Researcher: One residue stands out on the face this antibody Fv is modelled to cover: a glutamate on a helix, negatively charged and met by two heavy-chain side chains. Which protein is it on, and what are we starting from?

The target is the ABM domain-containing protein from Acetobacter: MSEEITVVAFVKAKPGAEQQVADAMKGCVAPTRQEAGNLSYVPQKDQDDPQTFVFVERWVSRQSLNEHMETPHFKAMIASVQDLLDAPVTVHVLKPLAGV

The starting binder, heavy chain (VH) then light chain (VL): VH: EVQLQQSGPELVKPGASVKVSCKASGYTSTHYAMYWVKQNHGESLEWIAYIVTREEVVFYNQKFQGKATVTLDKSSSTAFMHLNSLTSEDSAVYYCARLQYYKAFWGQGTLVTVSA VL: QAVVTQESALTTSPGETVTLTCRSSTGAVTELDAVNWVQEKPDHLFSGLIGVTNKRLPGVPARFSGSLTGDKAVLTITGAQTEDEAIYFCALLYDNRWVFGGGTKLTVL

Co-folded model of the target and the binder:
Amino acid sequence: MSEEITVVAFVKAKPGAEQQVADAMKGCVAPTRQEAGNLSYVPQKDQDDPQTFVFVERWVSRQSLNEHMETPHFKAMIASVQDLLDAPVTVHVLKPLAGV
Amino acid sequence: EVQLQQSGPELVKPGASVKVSCKASGYTSTHYAMYWVKQNHGESLEWIAYIVTREEVVFYNQKFQGKATVTLDKSSSTAFMHLNSLTSEDSAVYYCARLQYYKAFWGQGTLVTVSA
Amino acid sequence: QAVVTQESALTTSPGETVTLTCRSSTGAVTELDAVNWVQEKPDHLFSGLIGVTNKRLPGVPARFSGSLTGDKAVLTITGAQTEDEAIYFCALLYDNRWVFGGGTKLTVL
């Protein structure tokens, strides 16, 4: 059986590009939530650092996450922000620590 | 063109179990979610569960946990829903459906009648 | 707990434009609710019409359109036909769970 994963993806916008990055992230939400393997998909804004945005996601498997990254809506989002970022996107694929 | 063919009507007694099937044809992909939906006597609709077909992972509506069990036979592209411990409240038409990502294919429905 | 509300019944005539509405008890209906519209014809024959707010499904006549208006979702039938007499359900996707409205019975006289 595939094991459900939690994903945290950090997106750092260049100064002045924060709204454009936020809008691009929001535009990816509805089509991502239509993917069979997506359980939740929530872009969030760091309350202390206006340049930092985070996707908090749940997927039925790593394979479902990998297929998400091949979708037209994901690729469109990446293309729209690629020149607006202050750092590469970092992705953490997570599961709970034992016992918690 | 996706087609969903369900098994025929069931007449069963209280306390019995029933297994409804849903055979998918016309697909080119094994990566989708199949929903099961109940249509009650008053014609209201409730989702029961869905299965993510590649991973064979099932998610249940809390109201139907313990009542419904969903499985998939990948080799025949057939999903199954097992309903246990039937009561008159379970008498309904049950549908399988593919309802995600601009998809809305419905099976023809399976009437389940629970009669003493 | 979300409750999805639709008109219980509407009557129209062939050639008329009719609108069906879909409201949520939790607030305005938005693109994130991924509204679907489904048609039920006699003998429990269900057919999808609209997915994700306004995307007409393959084979669905162009007279059917979906939109968001104010705080609600709307299905519009432009130039209703007698074969459009049916029950129309809207469904909202909330936390990967579909919540169905009670259905609107459309009569075309």

Modeller: That glutamate is Glu67. Target residues carry no prefix here; binder residues carry H: or L:, numbered straight along each chain. In the starting model, H:Arg54 forms a salt bridge with Glu67 and H:His31 hydrogen-bonds to it. H:Tyr101 and the light chain sit over another helical stretch, around Pro31 and Gln34. All of this is computed, structures and verdicts alike: the verdicts express how good an interface is predicted to be, and no experiment stands behind them.

Researcher: Take proline in place of H:Glu55, in CDR-H2. The glutamate packs against Ser2, Val60 and Ser61 and hydrogen-bonds to Ser61 and Ser64. What happens?

Modeller: This variant is predicted to destabilize the complex strongly, so the working design stays as it is. The model finds no reliable placement for the proline. A likely reason is that proline has no polar side-chain group to offer the two serines.

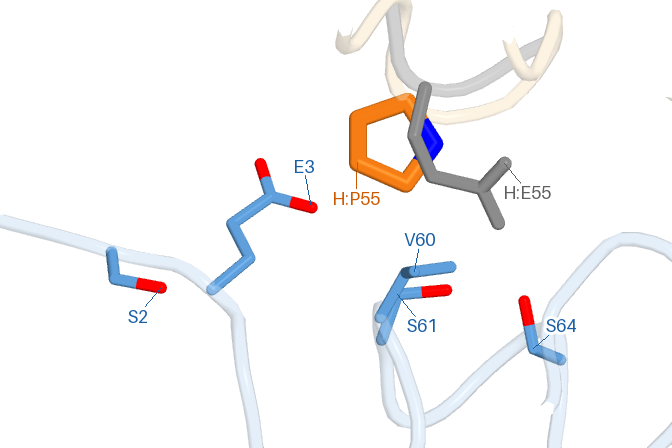
Proline in place of H:Glu55, with the old side chain in gray, the new one in orange and target residues Ser2, Glu3, Val60, Ser61 and Ser64 in blue. In every panel, a dashed line is a polar contact in that particular model; some don't hold up in repeat predictions, and the text doesn't count them.

Researcher: Next, valine in place of H:Arg54, also in CDR-H2. The arginine lies on Gln63, hydrogen-bonds to Ser64 and holds the salt bridge with Glu67.

Modeller: Stability is predicted to be about unchanged, and the mutation is not carried forward. Valine only grazes Gln63, and having no charge it cannot keep the salt bridge. Elsewhere, H:Val52 loses Val60 and L:Asn96 loses Leu39, while H:His31 gains packing on Gln63 and a hydrogen bond to Ser64. Those gains may offset part of the loss.

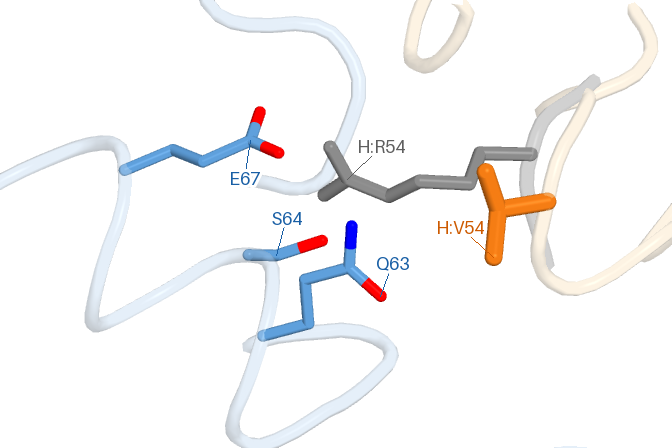
Valine in place of H:Arg54, shown with target residues Gln63, Ser64 and Glu67.

Researcher: In CDR-H3, consider leucine in place of H:Tyr101. The tyrosine packs on Pro31 and Gln34, and its backbone hydrogen-bonds to Gln34.

Modeller: Again the prediction is close to neutral, and the working design keeps its tyrosine. Leucine still packs on Pro31 and Gln34, though the backbone hydrogen bond is gone. L:Asn96 now packs on Arg33 and hydrogen-bonds to Asn38. Leucine is also bulky and largely hydrophobic, which probably lets it cover the same patch.

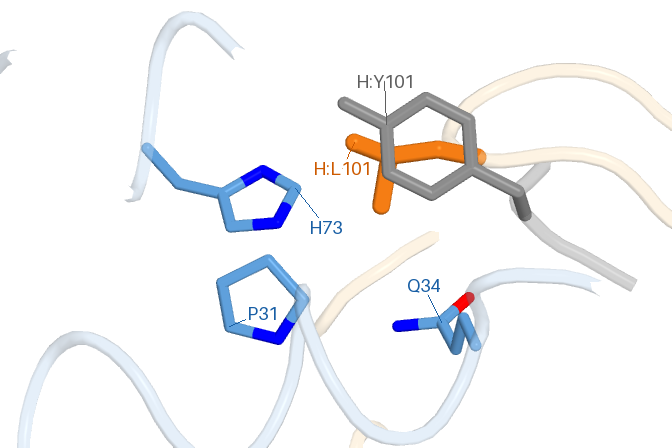
Leucine in place of H:Tyr101, shown with target residues Pro31, Gln34 and His73.

Researcher: On the light chain, what about asparagine in place of L:Ala34, in CDR-L1? The alanine makes only slight contact with Gln34.

Modeller: That variant is predicted to destabilize the complex, and alanine stays. The asparagine's position cannot be modelled with confidence, so the contacts explain little. Its larger, polar side chain may simply suit this spot less well than a small methyl group.

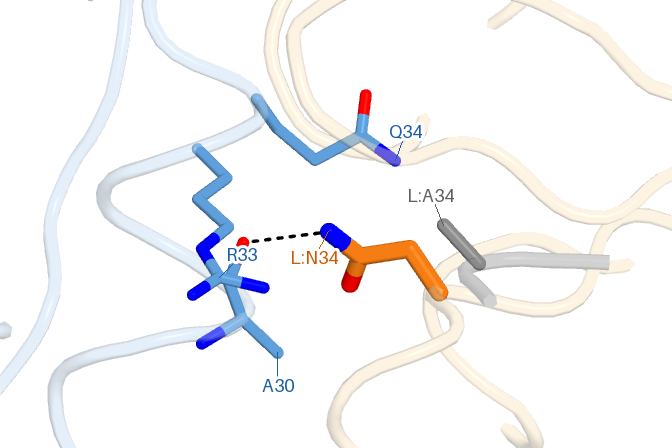
Asparagine in place of L:Ala34, shown with target residues Ala30, Arg33 and Gln34.

Researcher: Back to H:Glu55, this time with asparagine in its place. The glutamate's contacts are as before: Ser2, Val60 and Ser61 by packing, Ser61 and Ser64 by hydrogen bonds.

Modeller: A strong destabilization is predicted, and the glutamate remains. No dependable pose emerges for the new residue. Asparagine is polar but shorter than glutamate and uncharged, so polarity alone seems not to be enough here.

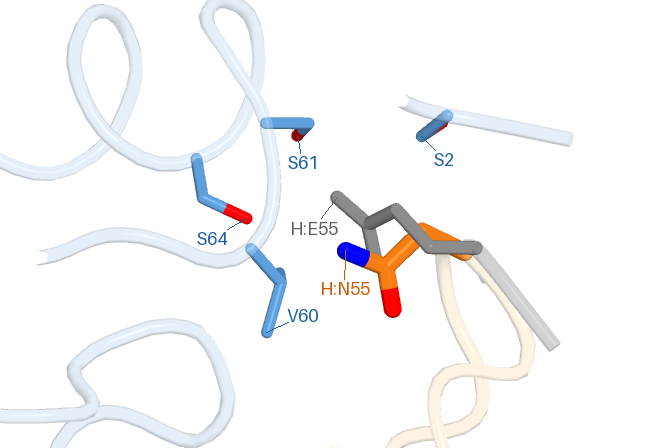
Asparagine in place of H:Glu55, laid onto the earlier design's pose, with target residues Ser2, Val60, Ser61 and Ser64.

Researcher: Now phenylalanine in place of L:Leu93, in CDR-L3. The leucine only brushes Arg33 and Gln34.

Modeller: This mutation is predicted to stabilize the complex, and it joins the working design. L:Phe93 packs firmly on Arg33 and Gln34, plausibly because its larger aromatic ring covers more of both side chains. At a distance, H:Arg54 gains a hydrogen bond to Gln63 and H:Tyr101 reaches Glu35 and Thr71, while H:Glu55 loses its packing on Ser2.

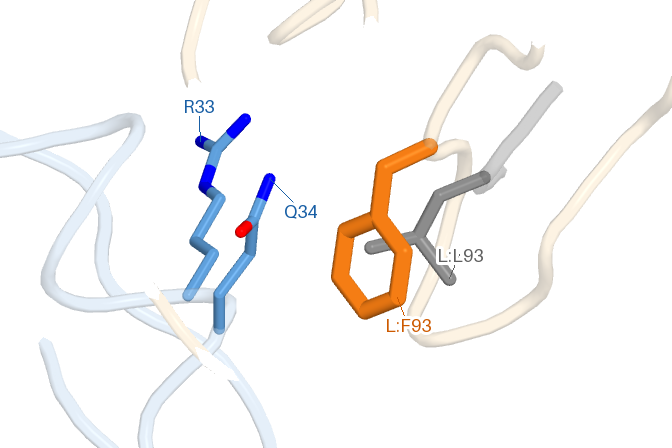
Phenylalanine in place of L:Leu93, shown with target residues Arg33 and Gln34.

Researcher: With L:Phe93 in place, try phenylalanine in place of L:Leu32, in CDR-L1. The leucine packs on Val29.

Modeller: The complex is predicted to be more stable still, so this mutation is carried forward too. The new ring keeps Val29 and adds Lys26, which fits its greater size. The model also drops the hydrogen bond between H:Arg54 and Ser64, a loss that evidently does not decide the prediction.

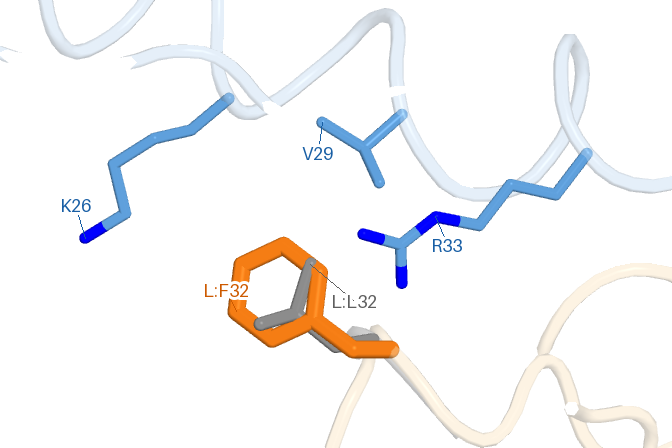
Phenylalanine in place of L:Leu32, shown with target residues Lys26, Val29 and Arg33.

Researcher: Does histidine in place of L:Ala34 change anything? In the current working design, the alanine's backbone hydrogen-bonds to Gln34.

Modeller: It is predicted to destabilize the complex strongly, and alanine is kept. The histidine has no pose worth trusting. Like asparagine, it is bulkier and more polar than alanine, and one or both properties may be the problem.

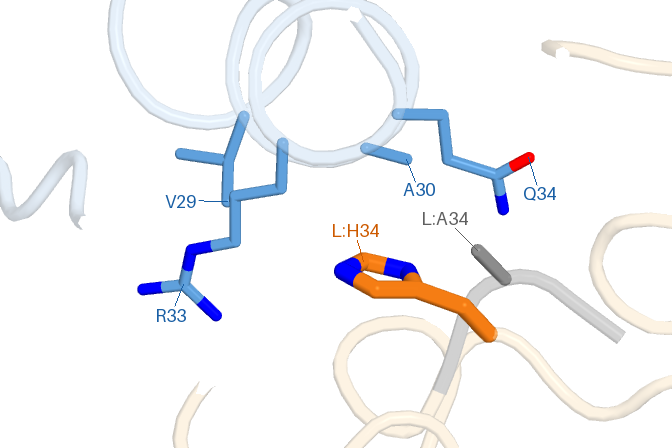
Histidine in place of L:Ala34, shown with target residues Val29, Ala30, Arg33 and Gln34.

Researcher: Then arginine in place of L:Asn96, in CDR-L3. The asparagine side chain hydrogen-bonds to the backbone of Leu39.

Modeller: The prediction is a more stable complex, and L:Arg96 enters the working design. Its side chain hydrogen-bonds to the backbone of Arg33 and Asn38 and packs on Leu39. Arginine is longer than asparagine, which likely helps it span more of this loop. H:Arg54 also regains its hydrogen bond to Ser64.

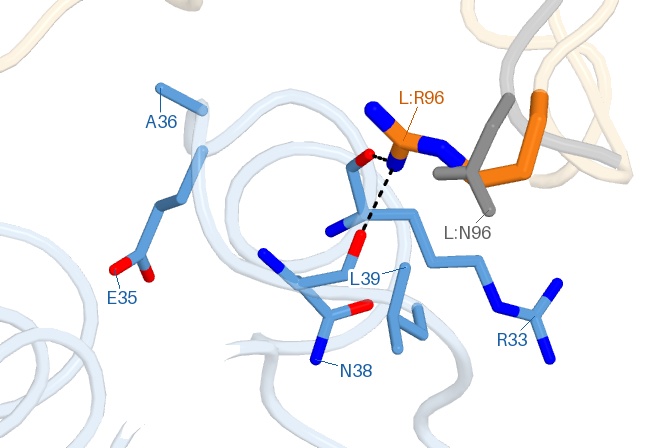
Arginine in place of L:Asn96, shown with target residues Arg33, Glu35, Ala36, Asn38 and Leu39.

Researcher: What does arginine do in place of H:Tyr101? The tyrosine now packs on Pro31, Gln34, Glu35 and His73.

Modeller: That variant is predicted to destabilize the complex strongly, so tyrosine stays. The arginine retains only a glancing touch on Gln34. H:Val52 gains Val60, but L:Val52 loses Pro31. Leucine was tolerated here in the starting design, so the trouble may be less the missing ring than a charged side chain replacing a mostly hydrophobic one.

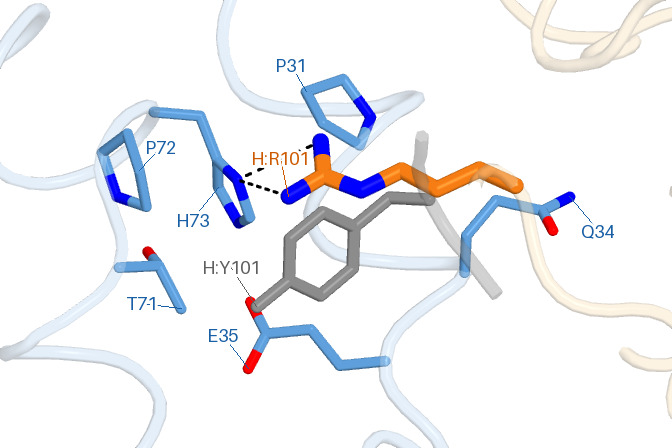
Arginine in place of H:Tyr101, shown with target residues Pro31, Gln34, Glu35, Thr71, Pro72 and His73.

Researcher: Its neighbour next, with asparagine in place of H:Tyr102. This tyrosine makes only marginal contact with Pro31 and His73.

Modeller: The mutation is predicted to stabilize the complex and is carried forward. Yet H:Asn102 has no lasting contact with the target. The visible gain is next door, where the backbone of H:Tyr101 hydrogen-bonds to the backbone of Gln34. The smaller side chain might make that easier, but the contacts do not settle the cause.

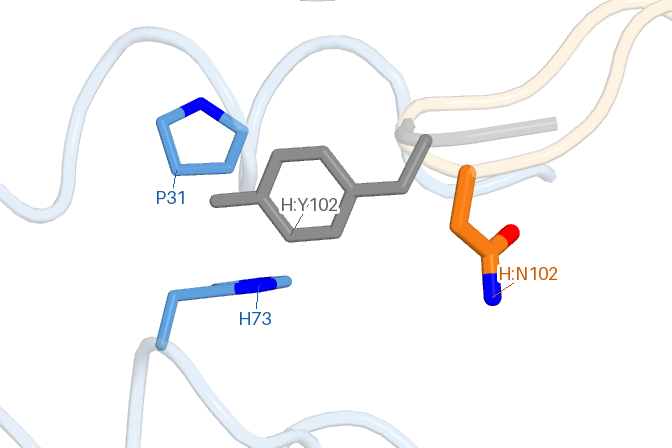
Asparagine in place of H:Tyr102, shown with target residues Pro31 and His73.

Researcher: Consider serine in place of H:Arg54. The arginine packs on Gln63, hydrogen-bonds to Ser64 and forms the salt bridge with Glu67.

Modeller: Little change in stability is predicted, and the arginine is retained. Serine barely meets Gln63, and it is too short and uncharged to replace the salt bridge. H:His31 now packs on Ser64 and hydrogen-bonds to it, as it also hydrogen-bonded in the valine variant, which may again compensate in part.

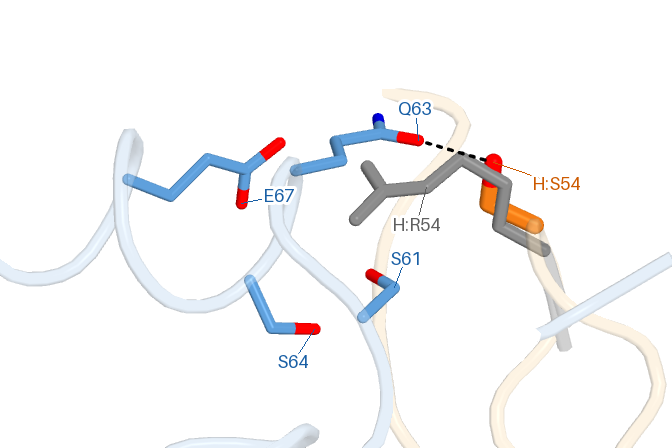
Serine in place of H:Arg54, shown with target residues Ser61, Gln63, Ser64 and Glu67.

Researcher: And leucine in place of L:Phe93, restoring the original residue? The phenylalanine packs on Arg33 and Gln34.

Modeller: Going back is predicted to destabilize the complex, so the phenylalanine stays. Leucine returns to a faint contact with Arg33 and Gln34, although L:Ala34 now packs on Gln34. This agrees with the earlier comparison: the larger aromatic side chain appears to suit this surface better.

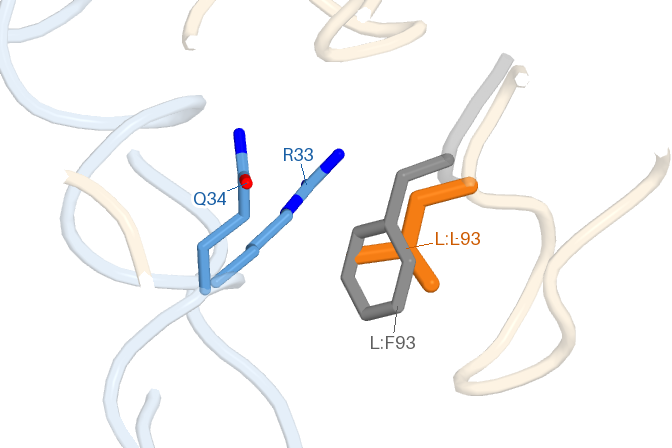
Leucine in place of L:Phe93, shown with target residues Arg33 and Gln34.

Researcher: Suppose isoleucine takes the place of L:Arg96, which packs on Leu39 in the current model.

Modeller: The variant is predicted to destabilize the complex, and L:Arg96 is kept. Isoleucine still packs on Leu39, so that contact cannot explain the loss. H:Tyr50 even gains a hydrogen bond to the backbone of Gly37, while H:Val52 shifts its packing from Ala36 to Gly37. Isoleucine lacks arginine's length and charge, and either could matter.

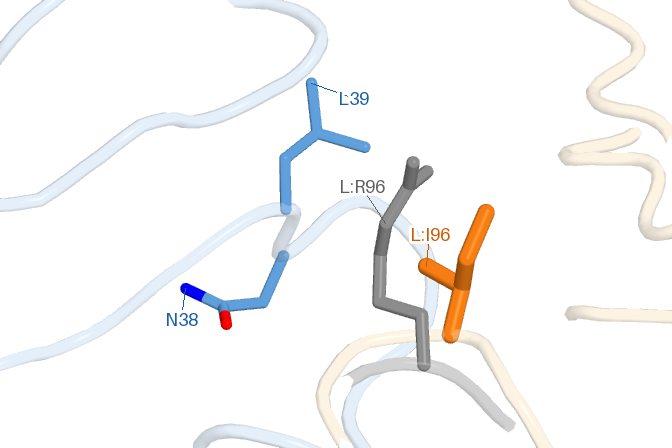
Isoleucine in place of L:Arg96, shown with target residues Asn38 and Leu39.

Researcher: Glutamine in place of H:Glu55 is a gentler swap, similar in size but uncharged. The glutamate packs on Ser2, Val60 and Ser61 and hydrogen-bonds to Ser61 and Ser64.

Modeller: It is still predicted to destabilize the complex, though less severely than proline or asparagine did, and the glutamate stays. Glutamine keeps Val60 and Ser61 but loses Ser2 and the hydrogen bond to Ser64. H:Arg54 also loses Ser64 and H:Phe59 loses Val60, while H:His31 gains packing on Ser64. Since size is nearly preserved, the missing negative charge is the likeliest cause.

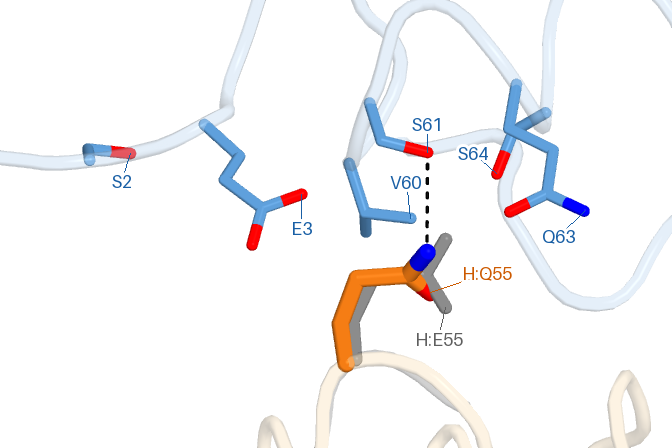
Glutamine in place of H:Glu55, shown with target residues Ser2, Glu3, Val60, Ser61, Gln63 and Ser64.

Researcher: What of aspartate in place of L:Phe32? The ring packs on Lys26 and Val29.

Modeller: A less stable complex is predicted, and the phenylalanine remains. The aspartate keeps no lasting hold on the target. Its charge is opposite to that of Lys26, but that does not make up for the lost ring, probably because a small charged group is a poor partner for Val29.

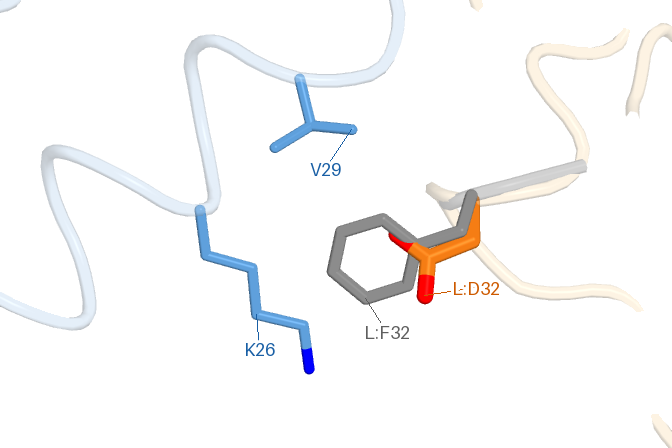
Aspartate in place of L:Phe32, shown with target residues Lys26 and Val29.

Researcher: And leucine in place of L:Asn36, in CDR-L1, where the asparagine just reaches Gln34?

Modeller: Stability is predicted to stay about the same, and the asparagine is kept. The leucine has no durable contact with the target, and H:Phe59 loses its packing on Val60. With so little contact here to begin with, a small effect is unsurprising.

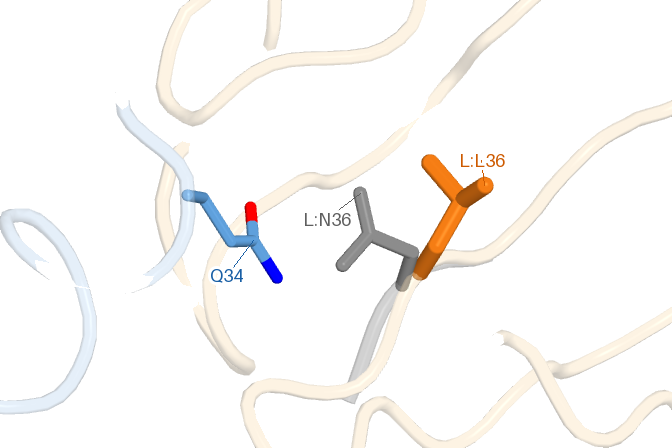
Leucine in place of L:Asn36, shown with target residue Gln34.

Researcher: Where does that leave the working design?

Modeller: It is the overall best, and it is predicted to be far more stable in complex than the start. It carries phenylalanine at L:32 and L:93, arginine at L:96 and asparagine at H:102.

The final binder, heavy chain then light chain: VH: EVQLQQSGPELVKPGASVKVSCKASGYTSTHYAMYWVKQNHGESLEWIAYIVTREEVVFYNQKFQGKATVTLDKSSSTAFMHLNSLTSEDSAVYYCARLQYNKAFWGQGTLVTVSA VL: QAVVTQESALTTSPGETVTLTCRSSTGAVTEFDAVNWVQEKPDHLFSGLIGVTNKRLPGVPARFSGSLTGDKAVLTITGAQTEDEAIYFCALFYDRRWVFGGGTKLTVL

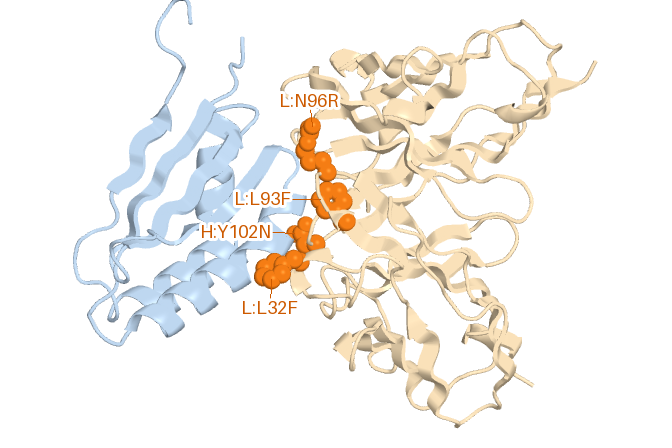
The whole final complex, with the target in pale blue, the binder in pale orange and the side chains that differ from the start as orange spheres.

Researcher: So what does this target want from a binder?

Modeller: The predictions favor a negative charge at H:55, facing Ser61 and Ser64. Glutamate outperforms glutamine, asparagine and proline there, so avoid uncharged replacements.

Against the helix, they favor phenylalanine at L:93, over Arg33 and Gln34, and at L:32, over Lys26 and Val29. Leucine is the weaker choice at both, and aspartate should be avoided at L:32. L:34 is best left as alanine, since asparagine and histidine both do worse.

Near Leu39, L:96 favors arginine over asparagine or isoleucine; whether length or charge matters more is unresolved. H:101 should stay uncharged: tyrosine works, leucine was about equal in the starting design, and arginine is strongly disfavored.

The glutamate we began with teaches caution. The salt bridge from H:Arg54 to Glu67 looks important, yet valine and serine are predicted to do about as well. L:36 also tolerates change. Asparagine is favored over tyrosine at H:102, for reasons the contacts leave unclear. H:His31, H:Ala33, H:Val52, H:Phe59 and L:Val52 also line the modelled interface, but no variant changes them, so their importance remains open.